Side chains at the interface of a minibinder and a DUF2262 protein

The target is a bacterial DUF2262 domain-containing protein.

Target sequence: MGKVMKVFKTLINELFGTKREYKVEGLGIFTCKVCDWWRDKCYLWSGAVQLPFYSVETLVLIEGDASAPFSRQLLELQVLLQNWVPMTEQLDSMLSSKSQQKYKEKIYGSWQDEFYPYTIVPAVLYSDSWEIVFYRNSGVNYNFTVFWKDNRVQDLRLGGF

Starting minibinder sequence: EDPVLVLLEAGDDDEKSAEIAAILREAVIEEVQARGNTDPAVAERIFVELMVYLRRVKRKLRQ

Predicted complex (target, then binder):
Amino acid sequence: MGKVMKVFKTLINELFGTKREYKVEGLGIFTCKVCDWWRDKCYLWSGAVQLPFYSVETLVLIEGDASAPFSRQLLELQVLLQNWVPMTEQLDSMLSSKSQQKYKEKIYGSWQDEFYPYTIVPAVLYSDSWEIVFYRNSGVNYNFTVFWKDNRVQDLRLGGF
Amino acid sequence: EDPVLVLLEAGDDDEKSAEIAAILREAVIEEVQARGNTDPAVAERIFVELMVYLRRVKRKLRQ
Repeated sequence: MGKVMKVFKTLINELFGTKREYKVEGLGIFTCKVCDWWRDKCYLWSGAVQLPFYSVETLVLIEGDASAPFSRQLLELQVLLQNWVPMTEQLDSMLSSKSQQKYKEKIYGSWQDEFYPYTIVPAVLYSDSWEIVFYRNSGVNYNFTVFWKDNRVQDLRLGGF
Repeated sequence: EDPVLVLLEAGDDDEKSAEIAAILREAVIEEVQARGNTDPAVAERIFVELMVYLRRVKRKLRQ
């Protein structure tokens, strides 16, 4: 309890580290966060993107070095954004089925009226795959995470963190 | 034992994960306010960054 809070306050303080900016044509400004925890410096570059159909911007986190986001991940992000609509079209039956099984609740009509994309981040284990977290408009009880690889939805996970 | 590792071992338990996430969200809000910022969007962005960082650490440790 006290120890856990102290450790997390230390981690939070690292996320307030020195800020650097990098302008990405067509995507806006990314701000660097430096985390010097657990063996390696970690440079996370955070930005925001506007996706079709949604009025709220989506937070993007990508990896980089001290100077800039990695160009390969920027290119992968651009591909993901270009394929956004096809990706969302795959989710209708996947969400309905999994939501019934786990929460005993149906998602009616278009799920895009009930959920919005909150974050887009690259997966740690796979350089060409991504995690997309969706939050529900009406509450905090449900979210889901899409794992996207090779231009396909590879997995869908409901709830938790 | 390392409290971060205990957090990361919560796995797929939705109730435990939600409880831990709520604790971390409150910690982020408290720290952002201590630095003079009450904009809830700032706290939320830092919370997401923290959770992304922790998920990445969790995955590296399980390789």

All structures and effects described here come from computational predictions of the binding interface, not from measurements.

The first mutant changes the binder with Leu24→Phe and Val28→Phe, and predicted binding is about the same. Both helix 2 positions keep their hydrophobic partners, target Phe8 and Ile12 respectively, while Phe24 also reaches target Val4 and Phe28 reaches target Phe8. The binder shifts, however, and its Asp14 loses a salt bridge to target Lys102, so gains and losses may cancel. The starting design remains the parent sequence.

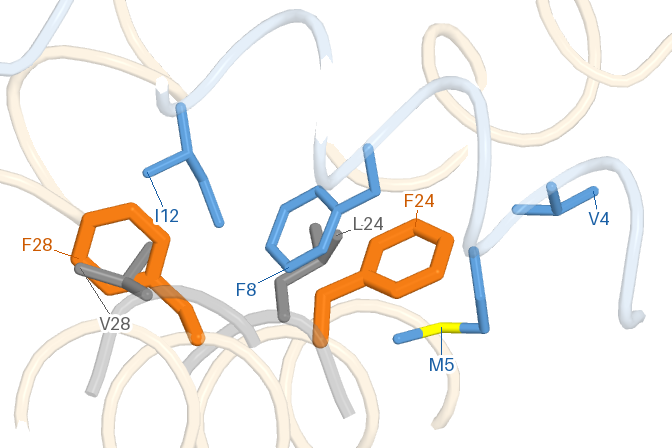
Leu24→Phe and Val28→Phe beside target Val4, Met5, Phe8 and Ile12, with old side chains in gray, new ones in orange and target residues in blue. Dashes in these pictures mark polar contacts in a single prediction; the discussion ignores those that don't recur across predictions.

Glu1→Gln, Val28→Thr and Arg55→Ser together come out ahead in the prediction. Binder position 1 has no lasting contact either way, and Thr28, similar in shape to valine, still rests on target Ile12. In helix 3, Ser55 gives up a salt bridge to target Glu131 and only grazes target Phe161. Binder Val4 gains packing against target Val4 and Phe8, which may help, but the substituted positions offer no clear explanation. This mutant becomes the parent sequence.

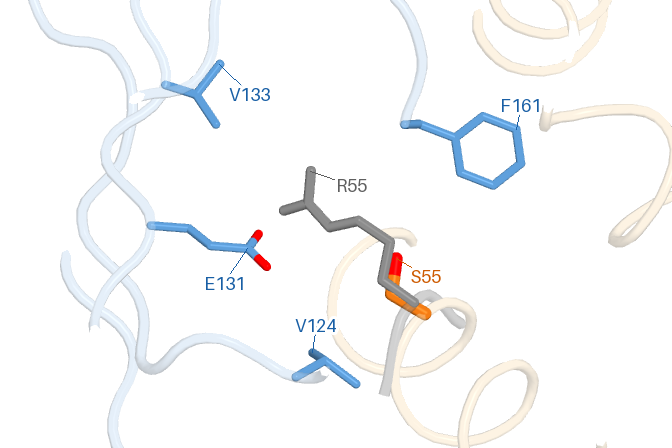
Arg55→Ser beside target Val124, Glu131, Val133 and Phe161.

With Val4→Phe, Glu31→Ser and Leu54→Met, predicted binding is weaker. The mutant cannot be placed reliably, leaving only the old contacts as clues. Binder Val4 sits among target Val4, Val7, Phe8 and Trp37, where a ring might be too bulky. Serine cannot reproduce the salt bridge from binder Glu31 to target Lys9, and methionine may fit target Phe8 differently from binder Leu54.

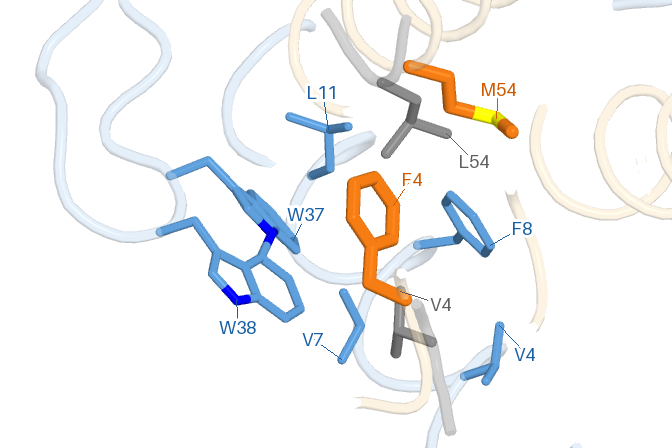
Val4→Phe and Leu54→Met with target Val7, Phe8, Leu11, Trp37 and Trp38.

A mutant carrying Ile23→Val, Leu24→Pro and Phe47→Ile is expected to be a much weaker binder. Its position on the target is uncertain. In the parent sequence, Leu24 lies against target Phe8, while Ile23 and Phe47 only brush target Met5 and Tyr118, respectively. Proline is a plausible culprit, since it lacks the backbone hydrogen that a residue within helix 2 normally donates.

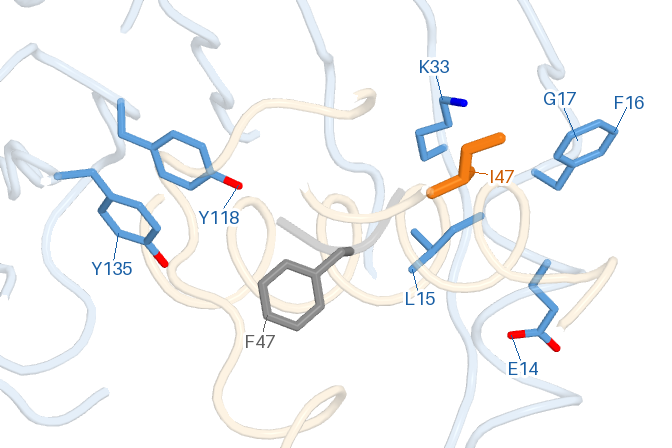
Phe47→Ile, overlaid on the parent's pose, with target Leu15, Phe16, Tyr118 and Tyr135.

Leu7→Tyr, Ser17→Thr and Ile46→Lys are predicted to strengthen binding greatly. Binder position 7 leaves target Phe8, and position 17 leaves target Gly160 and Phe161. Lys46 preserves isoleucine's packing against target Leu15 and Phe16 and adds a hydrogen bond to that leucine's backbone, despite the nearby positive charge of target Lys33. The binder also shifts, bringing its Asp2 against target Val4 and Met5, with a backbone hydrogen bond to the valine. That new seating may matter more than any one side chain. All three substitutions are carried forward.

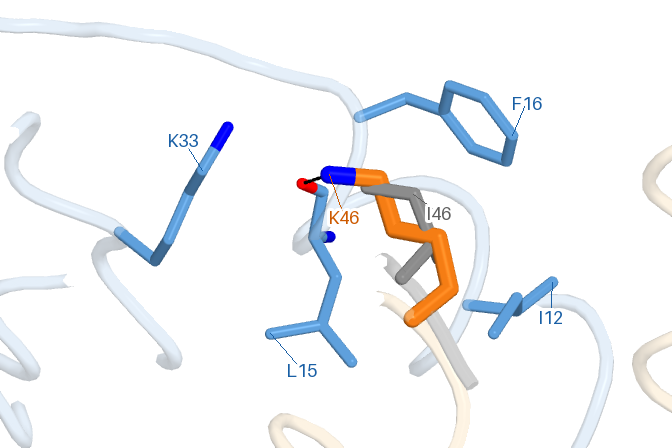
Ile46→Lys beside target Ile12, Leu15, Phe16 and Lys33.

The combination of Asp2→Trp, Arg25→Leu and Phe47→Ser comes out far behind in the prediction, with no dependable placement. In the parent sequence, Asp2 hydrogen-bonds to the backbone of target Lys6, Val7 and Phe8 at the start of a helix. Aspartate is well suited to capping such a site, and tryptophan probably cannot stand in. Binder Phe47 now leans on target Phe161, another contact at risk, whereas Arg25 hardly meets the target.

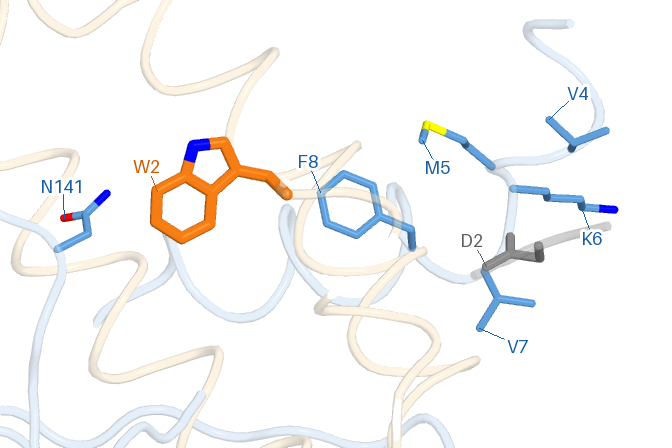
Asp2→Trp, overlaid on the parent's pose, with target Val4, Met5, Lys6, Val7 and Phe8.

Pairing Asp2→Leu with Glu44→Val is expected to reduce affinity sharply. Again the complex is too uncertain to read. Leucine's side chain cannot accept the backbone hydrogen bonds that binder Asp2 receives, and valine cannot replace the hydrogen bond from binder Glu44 to target Tyr135. Either loss could contribute.

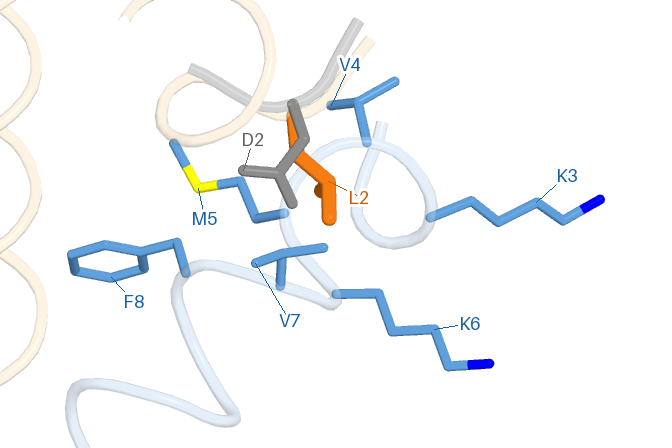
Asp2→Leu, overlaid on the parent's pose, with target residues Lys3 through Phe8.

For Arg25→Glu with Leu50→Glu, predicted binding is far weaker, and no trustworthy arrangement emerges. Binder Arg25 only skims target Tyr135 and Phe161, but Leu50, in helix 3, nestles against target Phe8, Leu11 and Leu15. Burying a charge among those hydrophobic side chains would be costly, which makes position 50 the likelier cause.

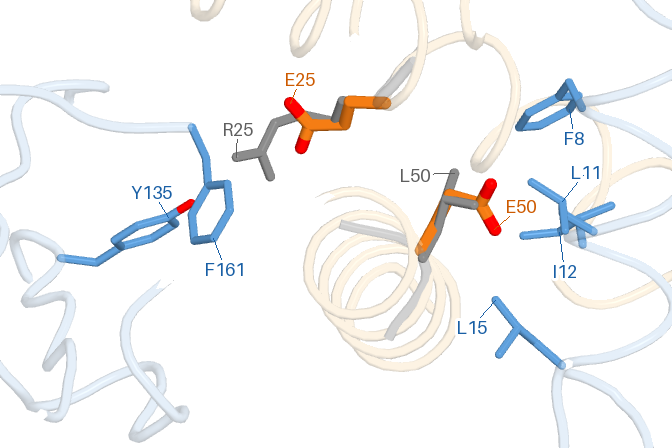
Leu50→Glu and Arg25→Glu, overlaid on the parent's pose, with target Phe8, Leu11, Leu15, Tyr135 and Phe161.

Ala27→Gly and Val32→Phe, both in helix 2, are predicted to weaken binding substantially. Alanine's methyl group fits against target Met5 and Phe8, while glycine retains only a faint contact with the latter. Binder Phe32 meets target Phe16 as valine does, but binder Lys46 loses its packing against target Leu15. Glycine may loosen the helix, and the larger ring may disturb its neighbors.

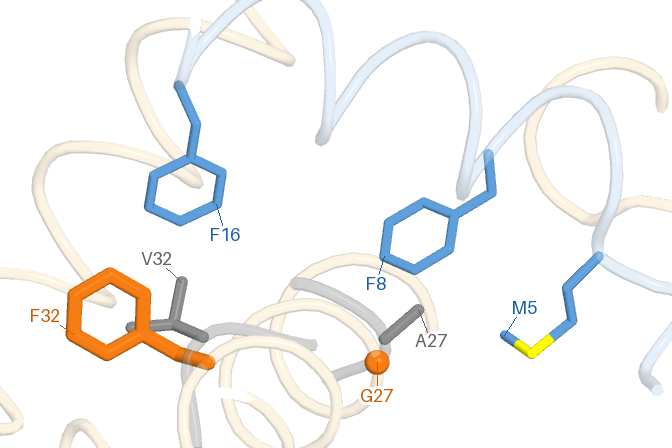
Ala27→Gly and Val32→Phe with target Met5, Phe8 and Phe16.

The mutant with Arg35→His and Val48→Tyr comes out behind in the prediction. The shorter His35 loses arginine's hydrogen bond to target Asn13 and its packing against target Phe16. Binder Tyr48 keeps target Tyr118 but trades target Leu59 and Thr119 for Phe161, so a compact side chain may suit this spot better.

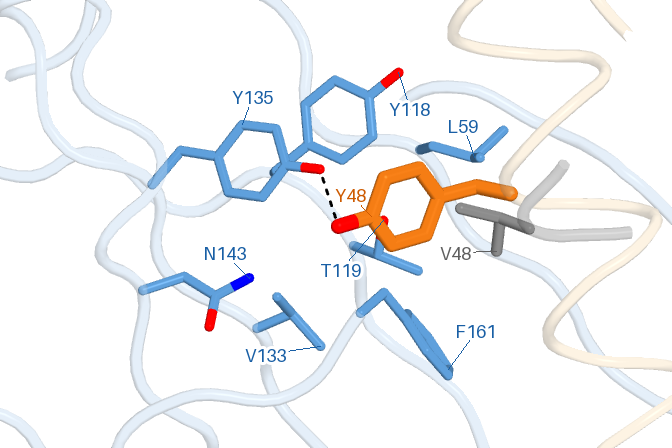
Val48→Tyr among target Leu59, Tyr118, Thr119 and Phe161.

Introducing Pro3→Ile, Leu24→Phe and Glu49→Asp is expected to reduce affinity greatly. Ile3 still touches target Met5 and takes over the backbone hydrogen bond to target Val4 from binder Asp2, which also loses its bond to target Phe8. Binder Phe24 stays on that phenylalanine. The shorter Asp49 keeps a hydrogen bond to target Ser46 and gains a salt bridge to target Lys33, but no longer reaches target Leu61. The disturbed cap and lost packing may outweigh the new charge pair.

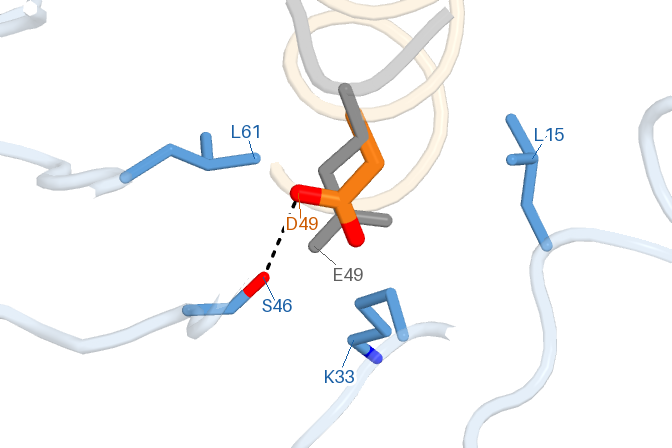
Glu49→Asp beside target Leu15, Lys33, Ser46 and Leu61.

With Lys46→Trp and Ser55→Arg, the design is expected to be a stronger binder. Trp46 gives up lysine's contacts with target Leu15, spreads its ring over target Ile12 and Phe16, and removes a positive charge near target Lys33, which now pairs with binder Glu49. Where Ser55 touches target Val124, the restored Arg55 forms a salt bridge with target Glu131 and lies along target Phe161. Both substitutions look helpful, though their shares cannot be separated. This mutant becomes the parent sequence.

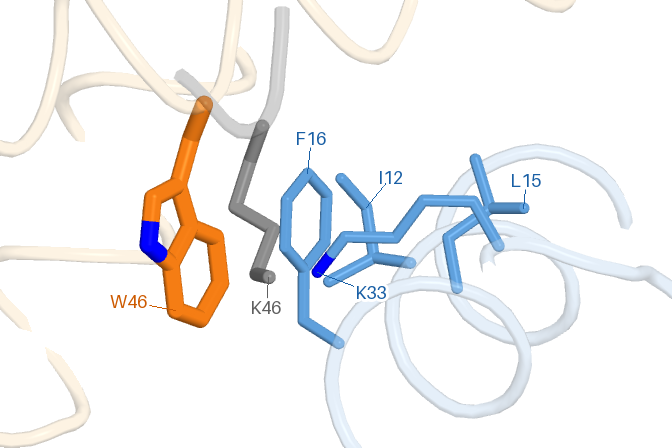
Lys46→Trp beside target Ile12, Leu15, Phe16 and Lys33.

Gln1→Tyr, Asp2→Leu and Leu50→Ser leave predicted binding much weaker. Binder position 1 stays marginal, but Leu2 makes none of aspartate's backbone hydrogen bonds and has no lasting target contact. Small, polar Ser50 only grazes target Leu11, Ile12 and Leu15, whereas leucine packs against target Phe8 and Leu11. The binder appears to lose two holds on the same target helix.

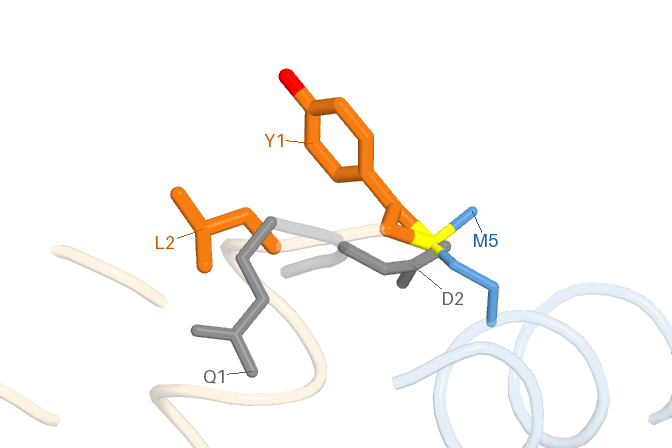
Asp2→Leu and Gln1→Tyr near target Met5, with the parent overlaid on the mutant's pose.

Together, Asp2→Phe, Ala18→Met and Glu44→Lys come out far behind in the prediction. Phe2 replaces the capping bonds with a glancing contact to target Val4, and Met18 scarcely reaches target Asn141 from a previously unengaged position. Lys44 stays against target Tyr118 but loses the hydrogen bond to target Tyr135. The missing polar contacts probably account for much of the drop.

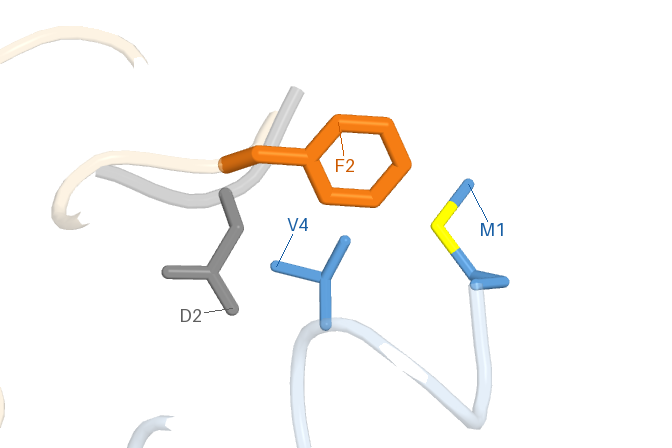
Asp2→Phe near target Met1 and Val4, with the parent overlaid on the mutant's pose.

In helix 3, Arg45→Tyr, Tyr53→Asp and Arg55→Asn are predicted to weaken binding severely. Binder Tyr53 fills a pocket lined by target Leu11, Leu15, Lys33, Val34, Cys35, Cys42 and Leu44, hydrogen-bonding to the backbone of both cysteines. Aspartate touches only target Cys35. Asn55 also forfeits the salt bridge to target Glu131. Tyr45 makes new hydrogen bonds to target Lys33 and Ser46, apparently too little compensation.

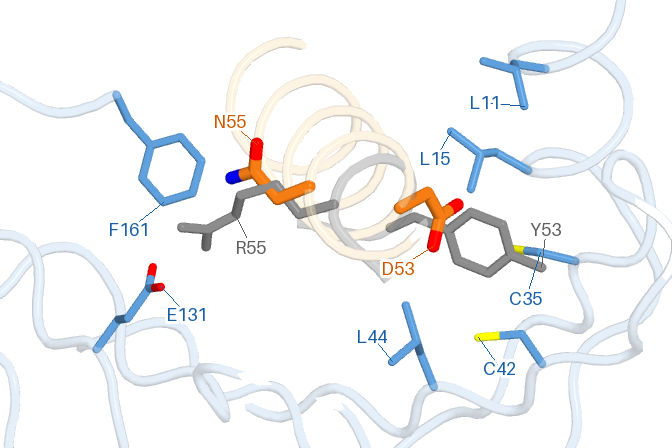
Tyr53→Asp and Arg55→Asn with target Leu11, Cys35, Cys42, Glu131 and Phe161.

Predicted binding is far weaker with Arg25→Lys, Arg35→Asn and Arg59→Ser. Neither residue at binder position 25 engages the target steadily. Asn35 loses the hydrogen bond to target Asn13, while Ser59 loses the salt bridge to target Glu63 and most of the contact with target Val124. Arginine's reach seems useful at both sites.

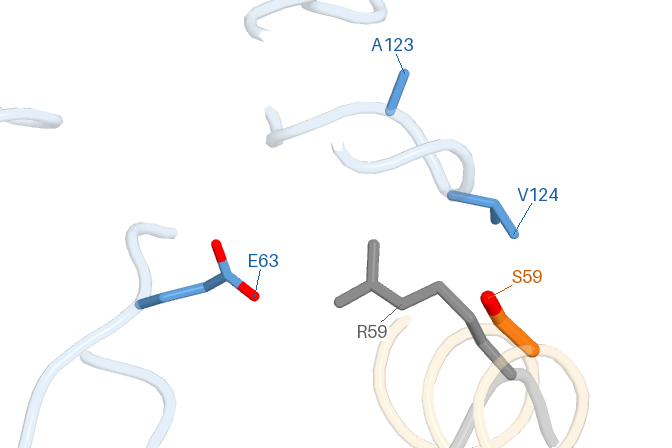
Arg59→Ser beside target Glu63, Ala123 and Val124.

Pro3→Arg, Ala18→Leu and Arg55→Leu are expected to reduce affinity markedly, and the mutant's placement is unreliable. In the parent sequence, Pro3 rests on target Met5 and Ala18 has no regular partner. Leucine cannot keep the salt bridge from binder Arg55 to target Glu131. Since an earlier parent sequence manages without that bridge, losing the rigid proline next to binder Asp2 may also matter.

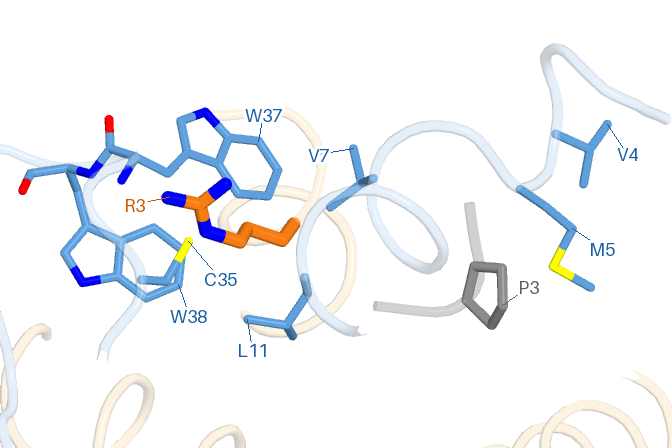
Pro3→Arg, overlaid on the parent's pose, with target Val4, Met5, Val7 and Trp37.

The Arg35→Lys and Tyr53→Arg mutant is expected to be a far weaker binder. Lys35 preserves the hydrogen bond to target Asn13 and adds packing against target Phe16, so suspicion falls on position 53. Arginine there touches target Leu15, Trp37 and Leu44 but loses tyrosine's backbone hydrogen bonds to target Cys35 and Cys42. A flexible, charged chain is probably a poor match for this largely hydrophobic pocket.

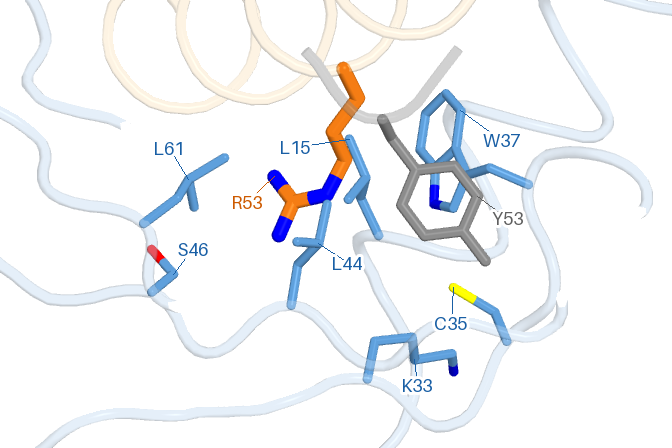
Tyr53→Arg among target Leu15, Lys33, Cys35, Trp37 and Leu44.

The best design overall is the parent sequence produced by Lys46→Trp and Ser55→Arg. It differs from the start by Glu1→Gln, Leu7→Tyr, Ser17→Thr, Val28→Thr and Ile46→Trp. Its predicted binding is far stronger than the starting design's, and its interface is modelled with confidence.

Final sequence: QDPVLVYLEAGDDDEKTAEIAAILREATIEEVQARGNTDPAVAERWFVELMVYLRRVKRKLRQ

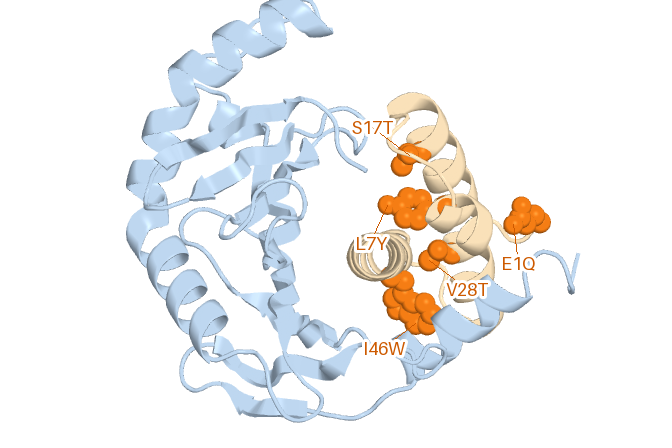
The final complex, with the target in pale blue, the binder in pale orange and side chains that differ from the start as orange spheres.

The predictions favor a binder whose helix 3 carries most of the interface, although substitutions made in groups leave each position's role an inference. Tyrosine suits position 53, filling the pocket by target Cys35 and Cys42 while bonding to their backbone. Leucine suits position 50, against target Phe8 and Leu11, and compact valine suits position 48, by target Leu59 and Tyr118. Position 46 accepts different side chains that can lie against target Phe16, with tryptophan in the best design.

Around that core, the favored polar residues are binder Glu44 for target Tyr135, Glu49 for target Lys33 and Ser46, and arginines at 55 and 59 for target Glu131 and Glu63, though serine is tolerated at 55. Binder Arg56 and Lys60 add untested salt bridges to target Glu63 and Asp40. Outside helix 3, the predictions favor binder Asp2 capping the target helix at Lys6 to Phe8, binder Pro3 and Ala27 against target Met5, and a long hydrogen-bond donor at 35 for target Asn13.

They disfavor mutants with a hydrophobic residue at binder position 2, a polar or charged one at 50, a charge at 53, or proline or glycine within helix 2. Extra bulk alone brings no predicted gain at 24 and 28.